The target was an Rha family transcriptional regulator.

Target sequence: MTNNLQVNNQEVNFIDSLEVANMTGKRHDHLLRDIDNYMDIFLTNPNLGALDYFQKATYLDLKGERRRKYLLTRKGCELVANKMTGEKGILFTVAYIDRFHEMEKAVQQQALPTTYKEALLQLVEQVEVTERLQAQLEEQAPAIEYHDKVLNIEGYMTIDETAKELGLRSAQQLNQMLKDKKVIKRSSRGSWLHRAGYEYLKEGYINYKPIEKKKLQMLVSQKGVKEFARLLNLI

Starting minibinder sequence: MGKKKKKKRRRRRRDAKLKALYQELAQLEVIFLVLSQQYEDLRKDGGDEEDAKHILKMMTKDLKQQKKVIKKIKKLMKQ

A model of the two together, with the target as the first chain:
Amino acid sequence: MTNNLQVNNQEVNFIDSLEVANMTGKRHDHLLRDIDNYMDIFLTNPNLGALDYFQKATYLDLKGERRRKYLLTRKGCELVANKMTGEKGILFTVAYIDRFHEMEKAVQQQALPTTYKEALLQLVEQVEVTERLQAQLEEQAPAIEYHDKVLNIEGYMTIDETAKELGLRSAQQLNQMLKDKKVIKRSSRGSWLHRAGYEYLKEGYINYKPIEKKKLQMLVSQKGVKEFARLLNLI
Amino acid sequence: MGKKKKKKRRRRRRDAKLKALYQELAQLEVIFLVLSQQYEDLRKDGGDEEDAKHILKMMTKDLKQQKKVIKKIKKLMKQ
Repeated sequence: MTNNLQVNNQEVNFIDSLEVANMTGKRHDHLLRDIDNYMDIFLTNPNLGALDYFQKATYLDLKGERRRKYLLTRKGCELVANKMTGEKGILFTVAYIDRFHEMEKAVQQQALPTTYKEALLQLVEQVEVTERLQAQLEEQAPAIEYHDKVLNIEGYMTIDETAKELGLRSAQQLNQMLKDKKVIKRSSRGSWLHRAGYEYLKEGYINYKPIEKKKLQMLVSQKGVKEFARLLNLI
Repeated sequence: MGKKKKKKRRRRRRDAKLKALYQELAQLEVIFLVLSQQYEDLRKDGGDEEDAKHILKMMTKDLKQQKKVIKKIKKLMKQ
């Protein structure tokens, strides 16, 4: 996606003409006639986007008969409001502004699914609990090597060593080849990390070692060397 | 004499299990760092919302496992 802000036309950004008629105190049939006249002007001026203002629709009345209506965008409501004078025009302007504000608020809430929003809140809480438990563990952990959290990296080698085993010139060459195959990506912090489609590599093929400033150094097992050779078509 | 030899063997088993649990905790923390950097970059690059939700789920599962490991360590340290 480019960095353009797009209005999501799939969101319900309309107020129907029945509701507008109630807000303005106009008879619905008179409002329809007014909008018909505006639409006629748009048709004779094709450079004006009529659908930016009004869309034709229908509804079922109390007798079950299909009747016509319009769906008005914010621009459509603004056009209708500009043709009104006095207190009614002011009151309608406030009403449709508030109505669209509530619609935009509701859409923003729906843009973050309930599960996603709940996951973010739960994550924050769990991070806090985990930090407290880790601090308590550090207070209570005497002579066992708790302070130097020892990763089990036995049997793992660096990317530089891996490149050598694969017959490549350097770690830089290996990283570039893996990047070109979309196996790894360089993070904004400068770490080479496997891409999401390659989570299986964490199962005995690669590991990571923390280094300064929260950067991660990728480590590779002998199984990982073989897998990289396969992914790069070197075997 | 059997009692002393049996107690020493039990303590060695406990210490070995504690070491394995500390190693598991360290590994989970590395995984969390990887996930957090993947999430950070995805959000900066305007990535897919479903990928972001997936990473958050994985981070949540990682922290739940860290909590379990810490509790096991605490239980063994009380023995």

All structures and binding outcomes described here were computational predictions, and none was measured experimentally.

Mutant 1 introduced Glu29Leu and Leu63Met into the starting binder, the initial template, and gave a large predicted loss. Glu29, in the binder's first helix, had hydrogen-bonded to target Gln134 and formed a salt bridge with target Lys149, neither of which leucine can do. Leu63, in the second helix, had packed against target Gln126, Val127 and Thr130. The mutant could not be placed reliably on the target, so its contacts were unknown.

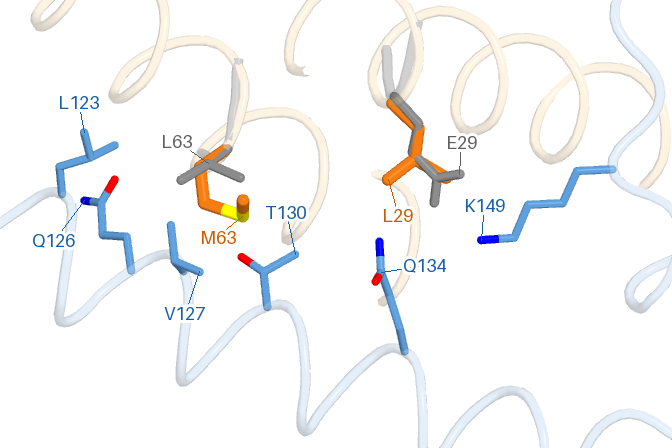
Glu29Leu and Leu63Met overlaid on the template pose near target Gln126, Gln134 and Lys149, with old side chains gray, new ones orange and target residues blue. In every panel, a dashed line is a polar contact in that particular model; a bond that most other predictions lack is treated as absent in the text.

Mutant 2, Asp45Leu with Ile70Val, was disfavored by the calculation. Leucine removed the carboxylate that had paired with target Lys185, while valine shortened a side chain resting on target Leu133, Gln134 and Leu137. Either could have contributed, but no dependable binding geometry emerged.

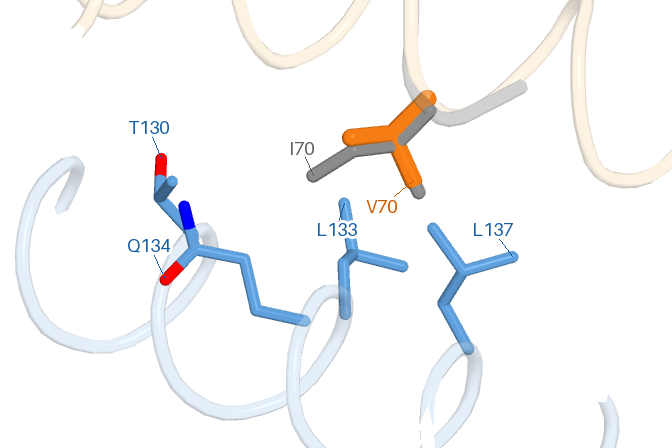
Ile70Val overlaid on the template pose beside target Leu133, Gln134 and Leu137.

Leu18Phe and Gln23Asp, in mutant 3, were predicted to be severely damaging. In the binder's first helix, Leu18 had made no persistent contact, and Gln23 had only grazed target Val150 and Asn152. The mutant's placement was uncertain, and such sparse contacts did not explain the result.

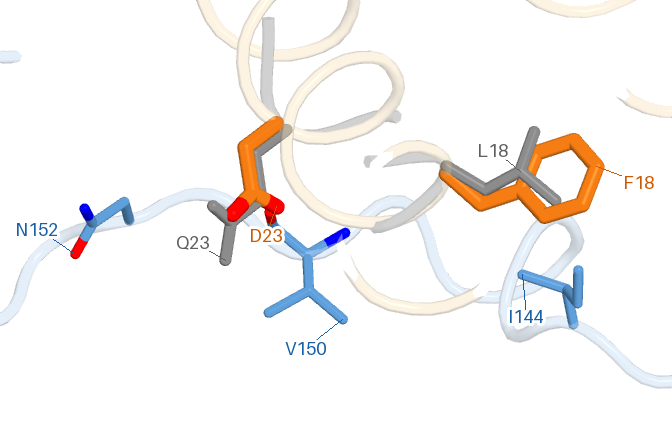
Leu18Phe and Gln23Asp overlaid on the template pose near target Ile144, Val150 and Asn152.

Mutant 4 carried Gln23Leu and Thr60Ala and was predicted to impair binding. Position 23 lost its polar amide, and alanine shortened a second-helix residue that had only just reached target Ala119, Gln122, Leu123 and Gln126. With no reliable model of the complex, the cause remained unclear.

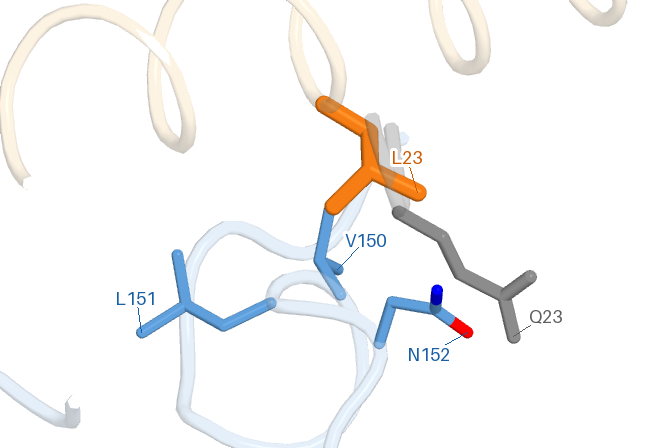
Gln23Leu near target Val150, Leu151 and Asn152.

In mutant 5, Tyr22Leu and Ile70Val produced a predicted loss. Tyr22, in the binder's first helix, had packed against target Leu137 and Tyr146, whereas leucine reached only Leu137. Val70 kept target Leu133 but lost Gln134 and Leu137. The binder shifted, gaining some packing elsewhere while losing hydrogen bonds to target Gln134 and Tyr116. The smaller side chains may have left this hydrophobic surface poorly covered.

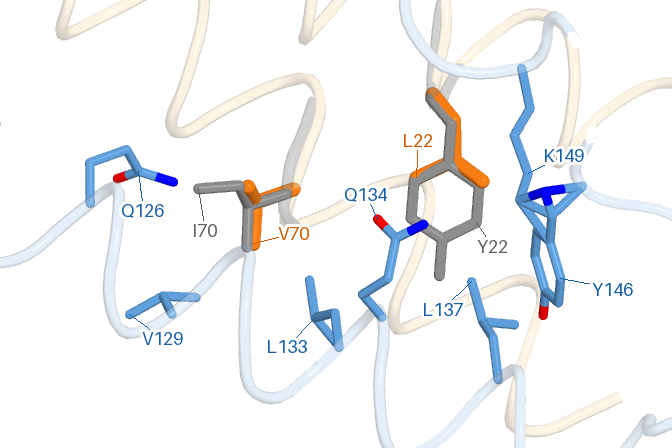
Tyr22Leu and Ile70Val near target Leu133, Leu137 and Tyr146, with the template binder overlaid on the new pose.

Mutant 6 combined Asp45Glu with Thr60Ile and was predicted to improve binding. Glu45 preserved the salt bridge to target Lys185. Ile60 packed against target Ala119, Gln122 and Leu123, which threonine had merely brushed, and binder Gln27 gained contact with target Leu151. A larger, nonpolar side chain plausibly fitted the target helix better, although the two mutations were not tested separately. This mutant became the template.

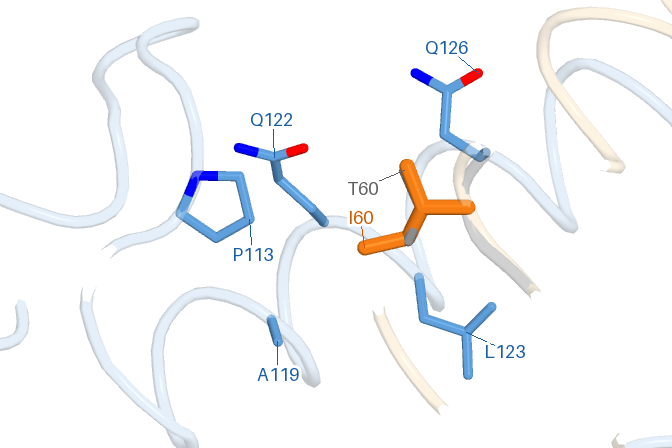
Thr60Ile beside target Ala119, Gln122 and Leu123, with the preceding binder overlaid on the new pose.

The calculation disfavored mutant 7, Tyr22Arg with Asp41Asn. Arg22 retained target Leu137 but exchanged Tyr146 for Ile144. Asp41, in the binder's first helix, had hydrogen-bonded to both the backbone and side chain of target Ser188; asparagine lost these bonds and simply lay against target Lys185 and Ser187. This suggested that the loop preferred a charged acceptor to an amide. Binder Gln27 and Glu29 also lost hydrogen bonds.

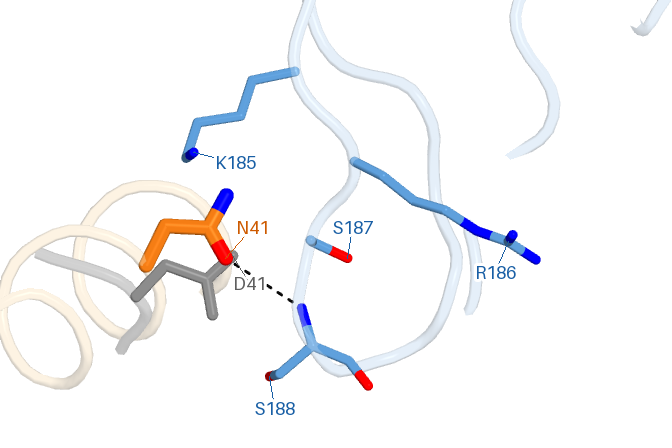
Asp41Asn beside target Lys185, Ser187 and Ser188.

Lys19Glu and Glu49Ala, in mutant 8, were predicted to be tolerated, with essentially no change. Binder position 19 made no lasting contact with either charge. In the second helix, alanine gave up most of the packing of Glu49 against target Tyr116, and binder Phe32 lost contact with target Leu123. These contacts appeared dispensable here, and the template was retained.

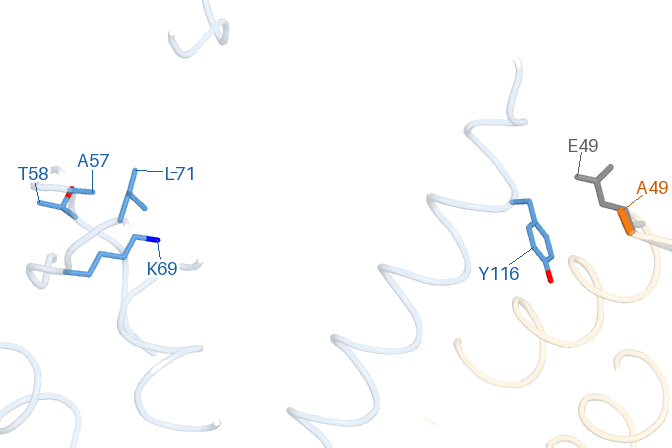
Glu49Ala near target Tyr116.

Mutant 9, Asp15Glu with Glu40Leu, was predicted to be harmful. Neither acid at binder position 15 engaged the target steadily. Glu40, in the first helix, had formed a salt bridge with target Arg189, and leucine offered no replacement contact. Losing this charge pair was a likely cause, although the hydrogen bond from binder Glu29 to target Gln134 also disappeared.

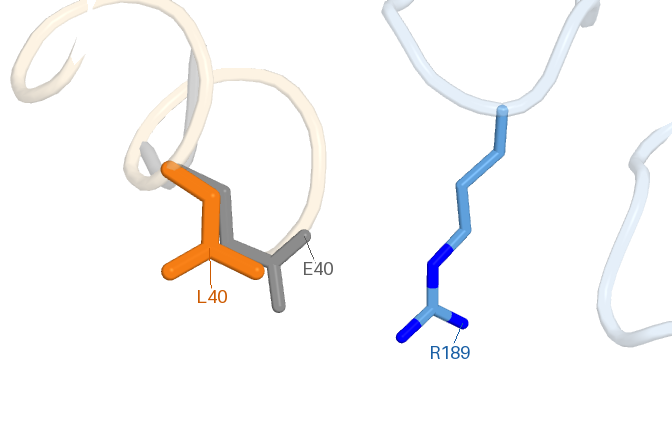
Glu40Leu near target Arg189.

For mutant 10, Ala26Gly with Gln27Glu, predicted binding was about the same as for the template, which was kept. Ala26 had packed against target Val150 and Leu151, and Gln27 had contacted Leu151 and hydrogen-bonded to target Asn207. Both replacements only skimmed the target loop around Leu151. The contacts did not explain why this cost so little.

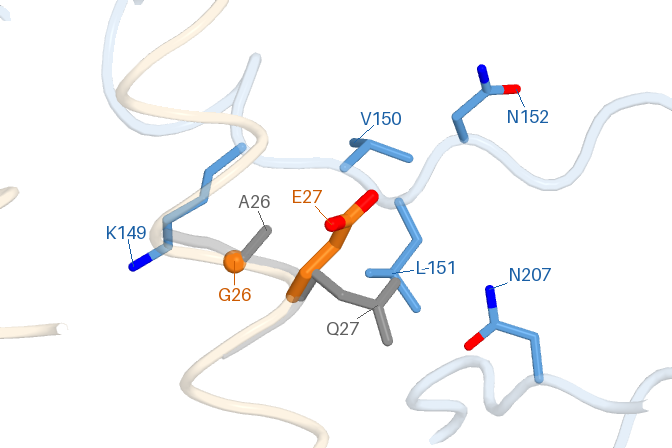
Ala26Gly and Gln27Glu near target Val150, Leu151 and Asn207.

A predicted loss followed Leu33Val and Glu40Ala in mutant 11. Valine still packed against target Leu216, as leucine had, but alanine could not pair with target Arg189, and binder Gln37 also lost contact with that arginine. Binder Lys64 gained a hydrogen bond to target Gln122. The missing salt bridge was again a plausible cause, though valine's lower helix propensity may have contributed.

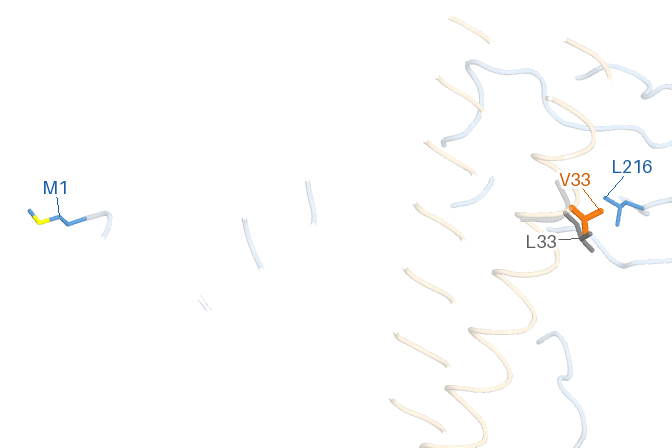
Leu33Val beside target Leu216.

Mutant 12 contained Asp41Leu and Glu49Ser and was strongly disfavored by the calculation. Leu41 lay against target Lys185, Arg186 and Ser187 but could not hydrogen-bond to Ser188. Ser49 scarcely reached target Tyr116, and binder Gln27 lost its bond to target Asn207. Because alanine at position 49 had been tolerated, the hydrophobic side chain in the polar site of Asp41 was the likelier cause.

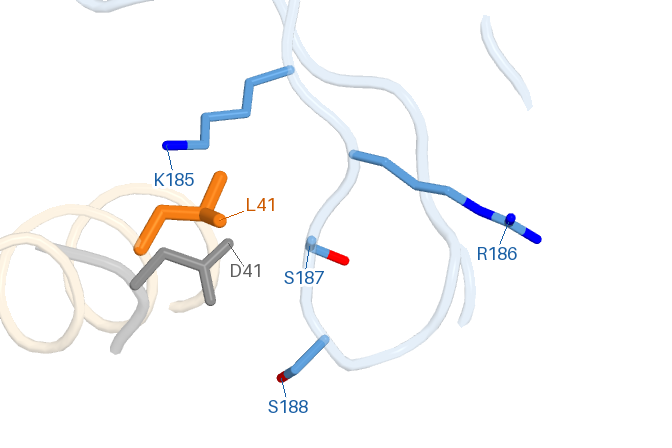
Asp41Leu beside target Lys185, Arg186, Ser187 and Ser188.

Asp15Ser and Tyr22Lys, in mutant 13, were predicted to impair binding. Binder position 15 still had no stable contact. Lysine abandoned the packing of Tyr22 against target Leu137 and Tyr146 and only grazed target Val150, while binder Gln27 lost contact with target Leu151. Like leucine and arginine, lysine seemed a poor substitute for a broad aromatic ring.

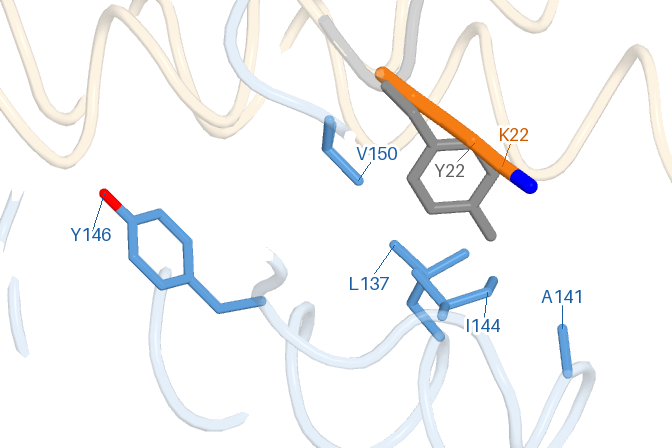
Tyr22Lys near target Leu137, Tyr146 and Val150.

Mutant 14 paired Val30Tyr with Glu40Asp and gave a large predicted loss. Val30, in the binder's first helix, had nestled among target Leu151, Tyr208 and Pro210; tyrosine lost Tyr208, perhaps because it was too bulky for the site. Asp40 kept the negative charge but not the salt bridge to target Arg189, suggesting that glutamate's extra length mattered.

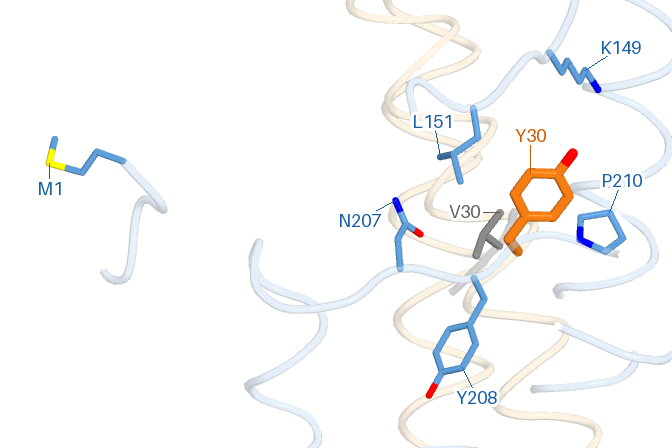
Val30Tyr among target Leu151, Tyr208 and Pro210.

Mutant 15, Leu25His with Lys53Leu, was predicted to be advantageous. Position 25 remained peripheral, lightly touching target Gln134 instead of Leu137. Lys53, in the second helix, had packed against target Thr115 and Tyr116, while leucine retained only Thr115. Elsewhere, binder Gln23 gained contact with target Asn152, and binder Lys64 hydrogen-bonded to the backbone of target Gln109. The mutated residues' own contacts did not account for the result. Both mutations entered the template.

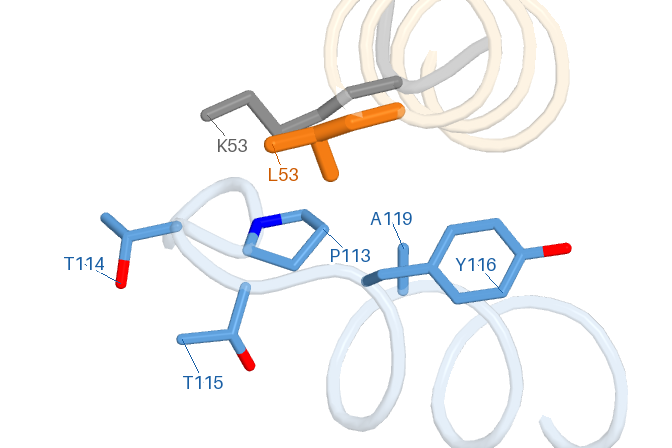
Lys53Leu beside target Thr115 and Tyr116.

Lys67Gln and Lys72Arg, in mutant 16, gave a predicted gain. Lys67, in the second helix, had only packed against target Leu133. Glutamine, whose amide both donates and accepts hydrogen bonds, bonded to the backbone and side chain of target Gln126 and to Thr130, and packed against Val129, Thr130 and Leu133. Binder Glu29 regained its salt bridge to target Lys149, while binder Gln23 lost its contacts. Position 72 made no steady contact before or after, so Gln67 was the more probable contributor, though it was not tested alone. Both mutations were retained.

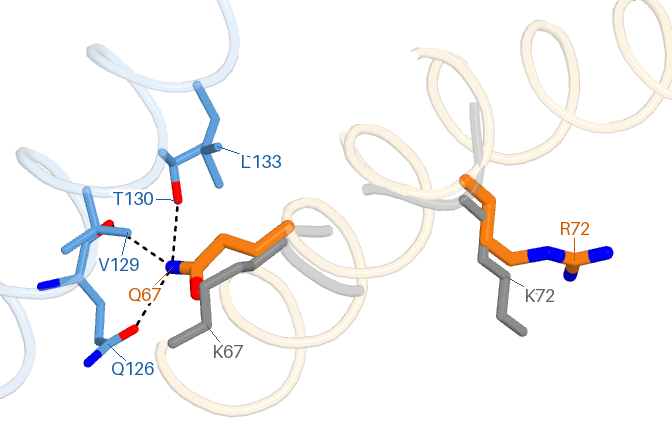
Lys67Gln and Lys72Arg, with target Gln126, Val129, Thr130 and Leu133.

Mutant 16 was the best design overall, with a confidently modelled interface and a large predicted gain over the starting binder. It carried Leu25His, Asp45Glu, Lys53Leu, Thr60Ile, Lys67Gln and Lys72Arg.

Final minibinder sequence: MGKKKKKKRRRRRRDAKLKALYQEHAQLEVIFLVLSQQYEDLRKEGGDEEDALHILKMMIKDLKQQQKVIKRIKKLMKQ

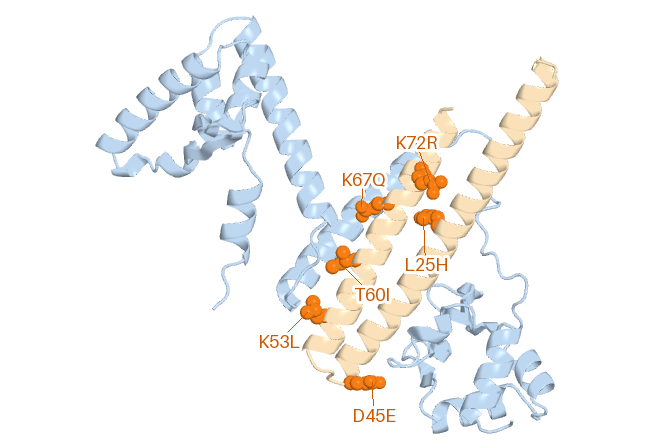
The final complex, with the target pale blue, the binder pale orange and side chains differing from the start shown as orange spheres.

Since mutations came in pairs, the preferences at individual positions were inferences. Along the target helix from Tyr116 to Leu137, the predictions favored substantial hydrophobic side chains, notably binder Ile60 against target Ala119 and Leu123 and binder Ile70 against target Leu133 and Leu137. Between them, they favored retaining binder Leu63 and placing an amide at position 67 to engage target Gln126 and Thr130.

On the binder's first helix, the predictions favored an aromatic residue at position 22 beside target Tyr146, a compact hydrophobic residue at 30 against target Leu151, Tyr208 and Pro210, and leucine at 33 against target Leu216. They also favored acids matched to their partners: binder Glu29 for target Lys149, Glu40 for Arg189, Asp41 for Ser188 and Glu45 for Lys185. Binder positions 19, 26, 27 and 49 tolerated the substitutions in mutants 8 and 10. The predictions disfavored designs that neutralized those interface acids, shortened Glu40 or Ile70, replaced Tyr22 or Gln23, or put a bulky ring at position 30.